# Designing a nanobody against regulator of ribonuclease activity B

The target is regulator of ribonuclease activity B from Balneolaceae, possibly a single domain of it.

Target sequence: MKRSENINQEVVNNITRFGGDLDEERPVDFFLYFPSEYAAVQVEVELINLRFYTEVRYDELTEDWGLFANKKMNVTTERLEDIGNWMEQLANKYGGQYDGWGTVI

Starting nanobody, numbered sequentially along the chain: EVQLLESGGGLVQAGDSLRLSCAASGRTFSIRGMGWFRQAPGKEREFVAAIRRFPGPTYYADSVKGRFTISRDNAKNTVYLQMNSLKPEDTAIYYCAAGSSRGGLWLNVGGGYDYWGQGTQVTVSS

In silico complex, binder last:
């Protein structure tokens, strides 16, 4: 795959700057929050079917249900934006929200 | 905006323990992750530990695994770094960092952390 234009440059720059391998798959964490356990589990099942590792836990401080999802993947800005948009739509379907991603190098 | 204030640094002997605190104030609802970094004289700032907003995974640099523990008290908007079995090579200024970005929190590197504290000195003598 050719390097994308400017959209992917920030992610590529971070991987390269911190000594990462551009071809390496990395564990990527995704975070979603829902007003009920039922809603979180509905999304969790869909993510498990797509081979994500998941955990659902109640957060007593914010009084909502967190869904943690993790999968190894090649990290590009474009791919993470596409996944994030999809997760936002999926979460919104059940009254929740997608809260972003994180990874390690 | 978010402000971070580190505390708990000091001078100790090798083998001692210290607990650092990082209190966050301001628009703390936007924080998605917090971490600790350190910088020794003449060296680049390096990752120590990080924790996400969700109660769950924590991350550690290899050099501190098993000795340091990061934890979070959401009620006080405070993150702690418990440092046990301290060594002289742990001597550094320790910085607390927080990230609010939905798309770019690189947990074990400085990219994606939007807010940084002023640092607290930890000195470990032989």
């Amino acid at each position: 795959m050719k390097r994308s234009e400017n959209i992917n440059q920030e992610v590529v720059n971070n991987i390269t700057r911190f000594g990462g391998d551009l071809d390496e798959e990395r564990p990527v964490d995704f975070f979603l929050y829902f007003p009920s356990e039922y809603a979180a589990v509905q999304v969790e099942v869909e993510l498990i079917n797509l081979r994500f590792y998941t955990e659902v836990r109640y957060d007593e401080l914010t009084e909502d249900w967190g869904l943690f999802a993790n999968k190894k993947m090649n990290v590009t800005t474009e791919r993470l934006e596409d996944i994030g948009n999809w997760m936002e739509q999926l979460a919104n379907k059940y009254g929740g929200q997608y809260d972003g991603w994180g990874t390690v190098i | 905006e978010v402000q971070l204030l580190e505390s708990g640094g000091g001078l100790v002997q090798a083998g001692d323990s210290l607990r650092l605190s990082c209190a966050a104030s301001g628009r703390t609802f936007s924080i998605r992750g917090m971490g600790w970094f350190r910088q020794a004289p003449g060296k680049e700032r390096e990752f120590v530990a990080a924790i996400r907003r969700f109660p769950g995974p924590t991350y550690y640099a290899d050099s501190v695994k098993g000795r340091f523990t990061i934890s979070r008290d959401n009620a006080k908007n405070t993150v702690y770094l418990q440092m046990n079995s301290l060594k002289p090579e742990d001597t550094a200024i320790y910085y607390c960092a927080a990230g609010s970005s939905r798309g770019g929190l690189w947990l074990n590197v400085g990219g994606g952390y939007d807010y940084w504290g002023q640092g607290t000195q930890v000195t470990v003598s032989s």

All structures and outcomes here are computed predictions, not laboratory measurements.

## Round 1

The binder receives tyrosine in place of Arg32 (CDR1), isoleucine in place of Phe54 (CDR2) and arginine in place of Leu105 (CDR3). The modelled interaction gets weaker, so the starting nanobody remains the working design.

Originally, Arg32 forms a salt bridge with the target's Asp99, Phe54 lies against a largely aromatic patch, and Leu105 pairs its backbone with the target's Thr103. The variant cannot be placed reliably, and no single change can be blamed.

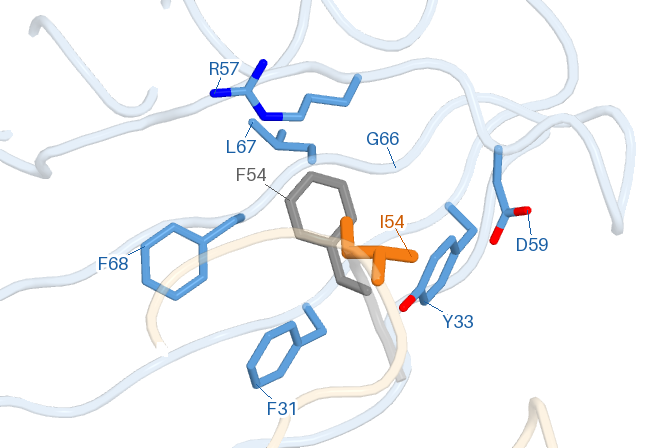
Isoleucine in place of Phe54, laid onto the earlier pose near the target's Phe31, Tyr33 and Phe68, with the old side chain gray, the new one orange and target residues blue. The close-ups each come from a single predicted structure, whose polar contacts are dashed; the description keeps to bonds found in a majority of the models.

## Round 2

Tryptophan in place of both Arg53 (CDR2) and Asn108 (CDR3), with lysine in place of Pro55 (CDR2), weakens the modelled interaction. The changes are dropped.

Arg53 had bonded to the target's Tyr33 and Asp99, Asn108 to its Ile105 backbone, while Pro55 grazed its Arg57. Added bulk or charge repulsion could interfere, but the pose is too uncertain to tell.

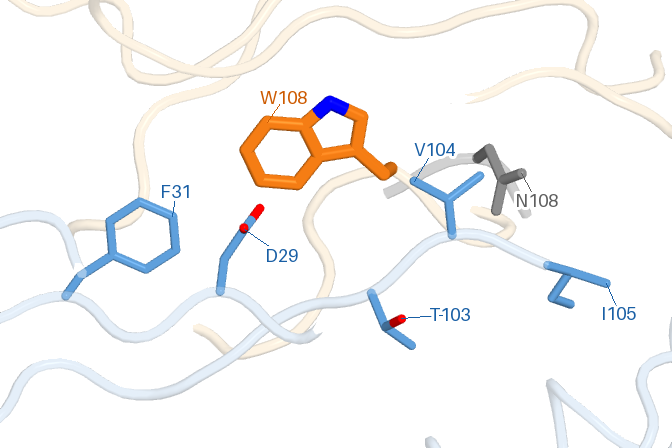
Tryptophan in place of Asn108, near the target's Val104 and Ile105.

## Round 3

With isoleucine in place of Arg52 (CDR2), Arg102 and Leu107 (both CDR3), the modelled interaction is about the same. The working design stays.

Ile52 still meets the target's Phe31. Position 102 loses its bonds to the target's Glu88 and Tyr98, while Ile107 adds packing along target residues 102 to 104. The pose shifts, and gains may offset losses.

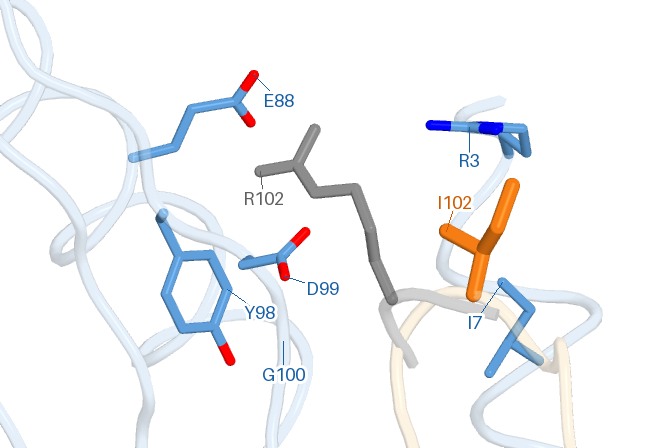
Isoleucine in place of Arg102, near the target's Arg3, Glu88 and Asp99.

## Round 4

Arginine in place of Gly103 in CDR3 makes little difference to the modelled interaction and is not kept.

Glycine skims the target's Trp101, and arginine merely brushes its Ile7, Asp99 and Gly100. The new charge finds no firm partner, and the binder's neighboring Arg102 loses its salt bridge.

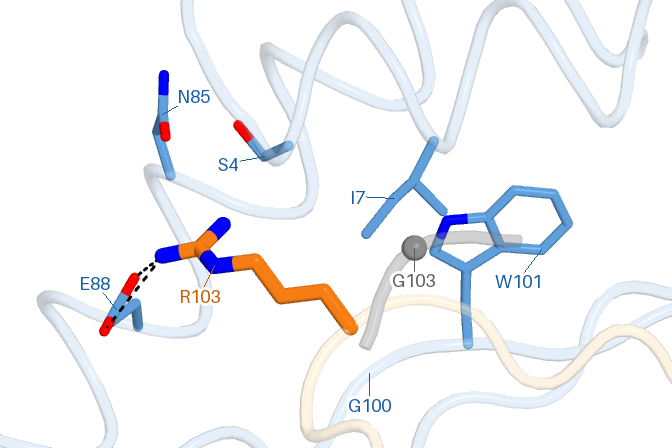
Arginine in place of Gly103, near the target's Ile7, Gly100 and Trp101.

## Round 5

Lysine in place of the binder's Arg102 leaves the modelled interaction essentially level, and arginine stays.

Lysine still rests on the target's Asp99 but lacks the salt bridge to its Glu88 and the hydrogen bond to its Tyr98 backbone. As in round 3, those bonds appear dispensable.

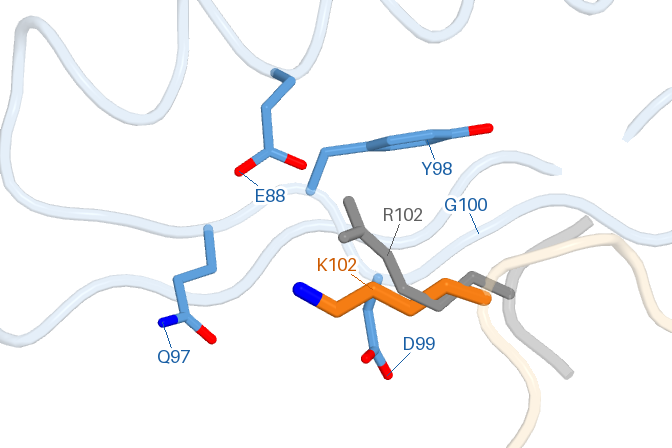
Lysine in place of Arg102, near the target's Glu88, Tyr98 and Asp99.

## Round 6

Next comes phenylalanine in place of Gly110 in CDR3. The modelled interaction hardly moves, and the change is set aside.

Glycine sits at the edge of the target's Phe18, whereas the new ring makes no lasting contact. The pose shifts, trading contacts elsewhere without net benefit.

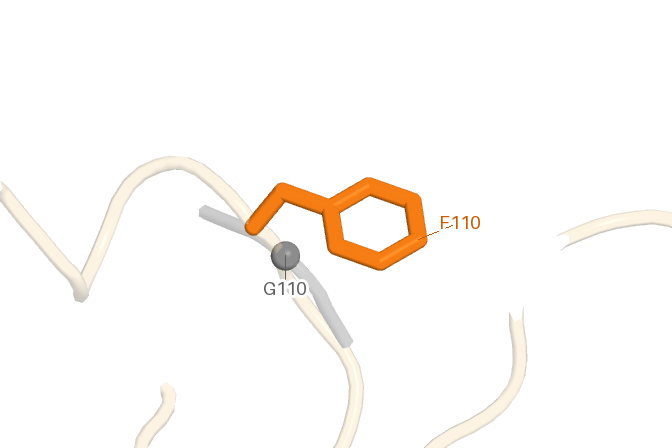
Phenylalanine in place of Gly110, with no target residue close enough to draw.

## Round 7

With lysine in place of the binder's Arg53, the modelled interaction holds roughly steady. The working design is unchanged.

Lysine preserves the packing and hydrogen bond with the target's Tyr33, while the salt bridge moves from the target's Asp99 to its Asp59. Either positive side chain seems to suit these acidic surroundings.

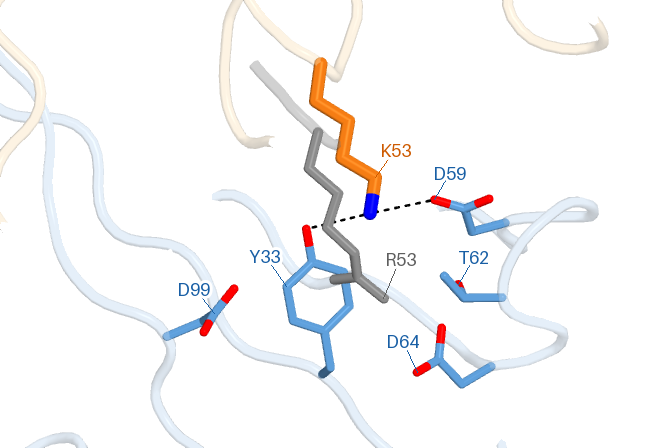
Lysine in place of Arg53, near the target's Tyr33, Asp59 and Asp99.

## Round 8

Tyrosine in place of the binder's Leu107 makes the modelled interaction much stronger. This variant becomes the working design.

Leucine contributes only backbone pairing with the target's Thr103. Tyrosine retains this, packs against the target's Asp29, Gly102, Thr103 and Val104, and hydrogen-bonds to Asp29. Its advantage probably comes from a broad ring that covers the strand while carrying a hydroxyl to the carboxylate.

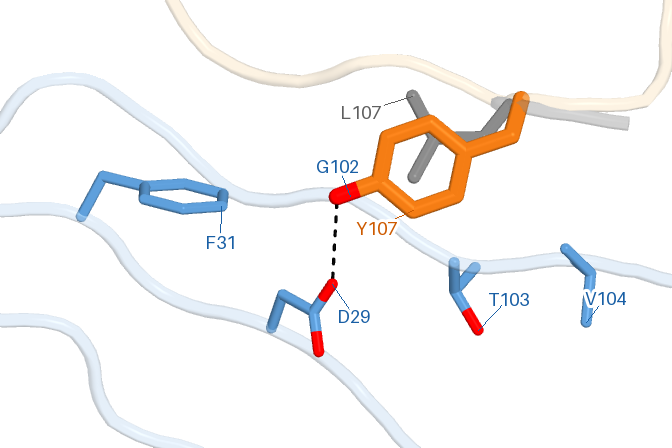
Tyrosine in place of Leu107, near the target's Asp29, Gly102, Thr103 and Val104.

## Round 9

Arginine in place of the binder's Asn108 sharply weakens the modelled interaction and is discarded.

Asparagine packs against the target's Val104 and hydrogen-bonds to its Ile105 backbone, but arginine only grazes Ile105. The binder's Leu105 also loses its backbone pairing, suggesting that the long, charged side chain unsettles this stretch of CDR3.

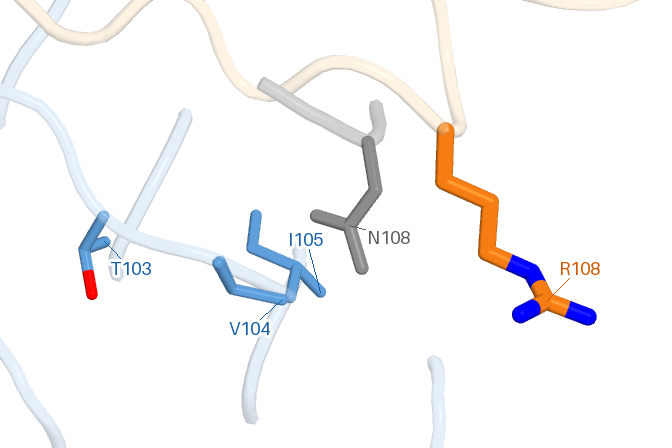
Arginine in place of Asn108, near the target's Val104 and Ile105.

## Round 10

The binder takes lysine in place of Arg53 and aspartate in place of both Asn108 and Val109 (CDR3). The modelled interaction becomes much weaker, and none is retained.

No dependable pose emerges. Since Lys53 was tolerated earlier, suspicion falls on the aspartates, which put negative charges where the old residues met the target's nonpolar Phe18, Val104 and Ile105.

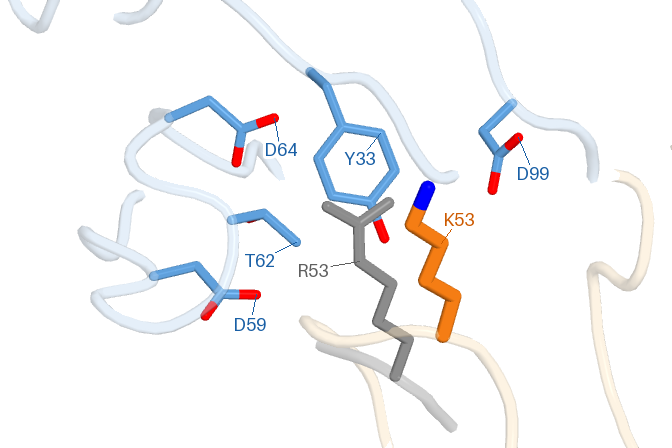
Lysine in place of Arg53, near the target's Tyr33, Asp59 and Asp64.

## Round 11

Leucine in place of the binder's Pro55 strengthens the modelled interaction and joins the working design.

Proline packs only against the target's Arg57, while leucine also reaches its Glu55 and Phe68. The longer nonpolar side chain plausibly covers more of the sheet, including the hydrocarbon portions of those charged residues.

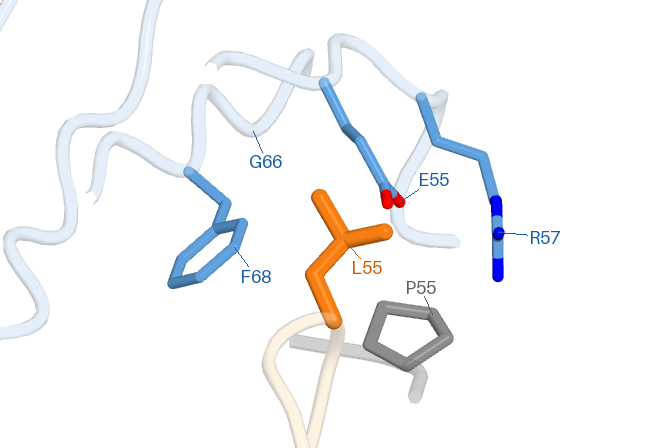
Leucine in place of Pro55, near the target's Glu55, Arg57 and Phe68.

## Round 12

Methionine in place of the binder's Arg52, with phenylalanine in place of both Trp106 (CDR3) and Asn108, gives a weaker modelled interaction. The working design stands.

Met52 keeps the contact with the target's Phe31. Phe106 exchanges tryptophan's packing on the target's Ile15 and Val104 for its Glu10 and Asn14, and Phe108 still engages its Val104 and Ile105. These contacts do not clearly explain the decline.

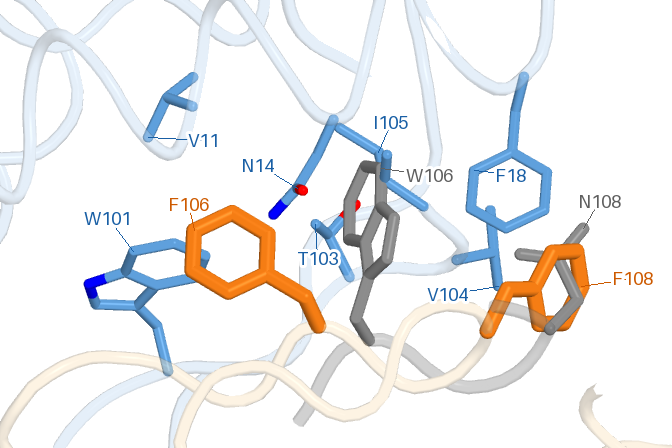
Phenylalanine in place of Trp106 and Asn108, near the target's Val11, Trp101, Val104 and Ile105.

## Round 13

With proline in place of Gly56 in CDR2, the modelled interaction weakens greatly, so glycine stays.

Both residues only brush the target's Phe68, but the binder's Pro57 and Tyr59 now lose packing and a hydrogen bond, respectively, with the target's Asp29. Proline's rigid backbone may prevent a loop shape that glycine allows.

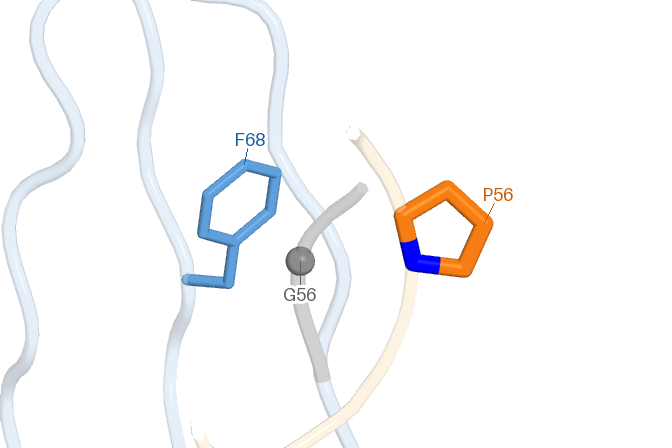
Proline in place of Gly56, near the target's Phe68.

## Round 14

Threonine in place of the binder's Arg32 weakens the modelled interaction and is not adopted.

Arginine forms a salt bridge with the target's Asp99, which the short, neutral threonine scarcely reaches. Length and positive charge both seem useful here.

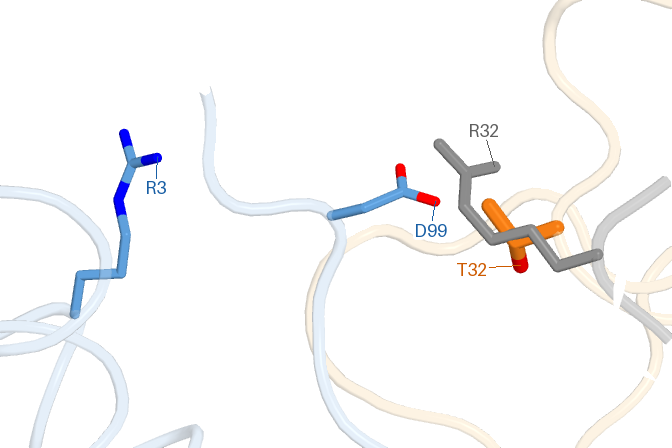
Threonine in place of Arg32, near the target's Arg3 and Asp99.

## Round 15

Isoleucine in place of the binder's Tyr107 yields a far weaker modelled interaction. Tyrosine is retained.

Isoleucine keeps the backbone pairing and the packing along target residues 102 to 104, but loses all contact with the target's Asp29. Reaching that aspartate therefore looks central to tyrosine's advantage.

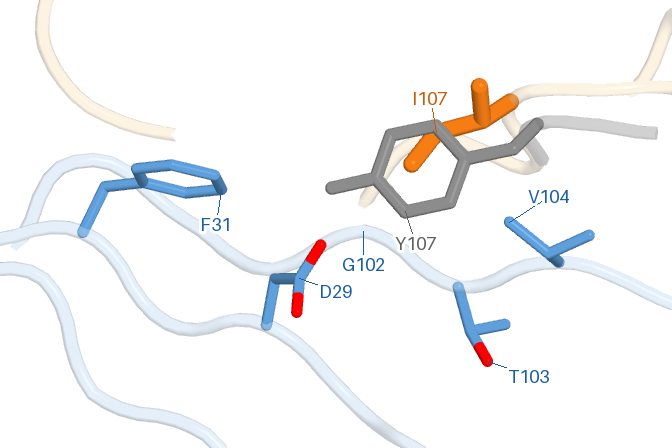
Isoleucine in place of Tyr107, near the target's Asp29, Thr103 and Val104.

## Round 16

The binder receives valine in place of Gly33 (CDR1), arginine in place of Gly103 and tyrosine in place of Trp106. The modelled interaction gets much stronger, and all three enter the working design.

Position 33 makes no steady target contact before or after. Where glycine skimmed the target's Ile7, Arg103 forms a salt bridge with its Glu81 and pairs with its Trp101 backbone. Tyr106 gives up tryptophan's contacts with the target's Val11, Ile15 and Val104, but gains packing on its Leu80 and a hydrogen bond to its Thr77.

Arg103 alone made little difference in round 4, so its usefulness may depend on its neighbors. The credit cannot be divided among these changes.

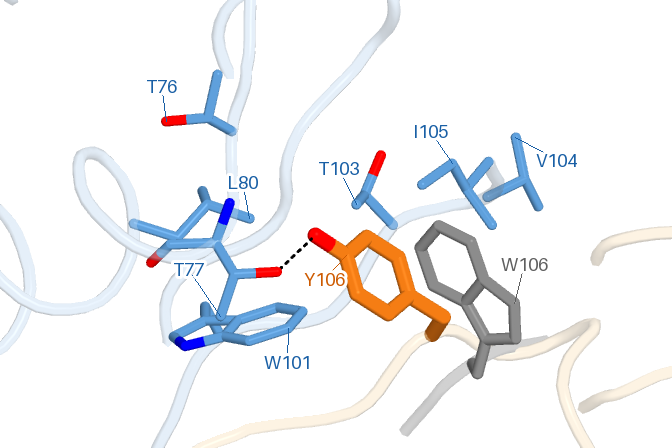
Tyrosine in place of Trp106, near the target's Thr77, Leu80 and Trp101.

## Round 17

Serine in place of the binder's Tyr107 leaves the modelled interaction much weaker and is dropped.

Serine hydrogen-bonds to the target's Ile105 backbone but loses tyrosine's packing and its bonds to the target's Asp29 and Thr103. The pose shifts, and the binder's Arg103 loses its salt bridge. A hydroxyl apparently needs the ring's reach to serve here.

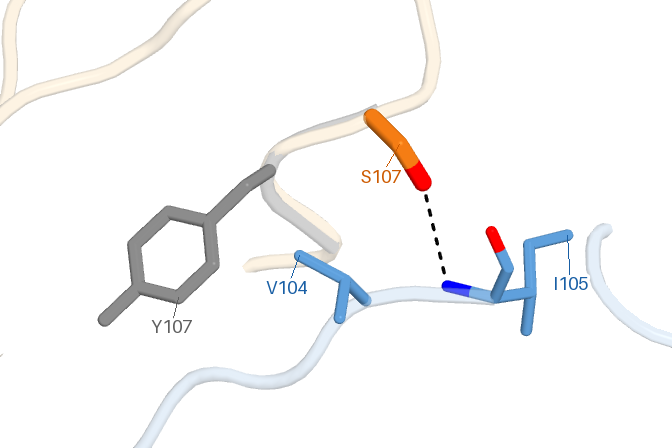
Serine in place of Tyr107, with the old binder laid onto the new pose near the target's Val104 and Ile105.

## The final design

The best design overall comes from round 16 and carries Val33, Leu55, Arg103, Tyr106 and Tyr107. Its interface is confidently predicted, and its modelled interaction is far stronger than the starting nanobody's.

Final sequence: EVQLLESGGGLVQAGDSLRLSCAASGRTFSIRVMGWFRQAPGKEREFVAAIRRFLGPTYYADSVKGRFTISRDNAKNTVYLQMNSLKPEDTAIYYCAAGSSRRGLYYNVGGGYDYWGQGTQVTVSS

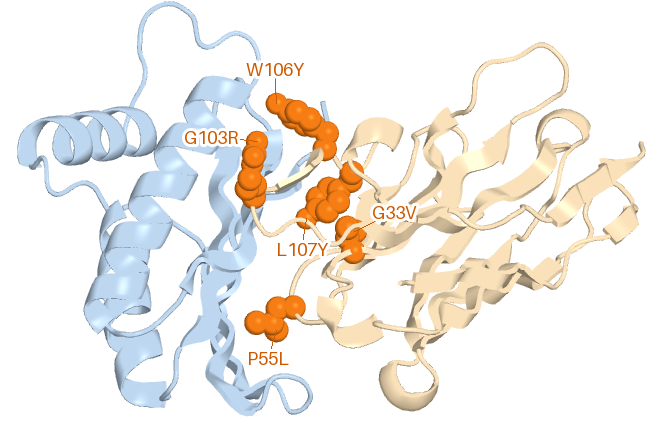
The final complex, with the target pale blue, the binder pale orange and side chains that differ from the start as orange spheres.

## What this target wants

The predictions favor a CDR3 that pairs its backbone with the target's Trp101 and Thr103. The clearest preference is tyrosine at binder position 107, covering that strand and bonding to the target's Asp29. Asparagine suits position 108. Arg103 and Tyr106 reach the target's helix at Thr77, Leu80 and Glu81, although their benefit is predicted only together with Val33.

Elsewhere on the binder, the predictions favor arginine at 32 facing the target's Asp99, leucine at 55 against its Phe68, and glycine at 56. Position 53 accepts arginine or lysine, and position 102 appears tolerant.

They disfavor isoleucine or serine at 107, threonine at 32, proline at 56, arginine at 108 and, less certainly, aspartates at 108 and 109.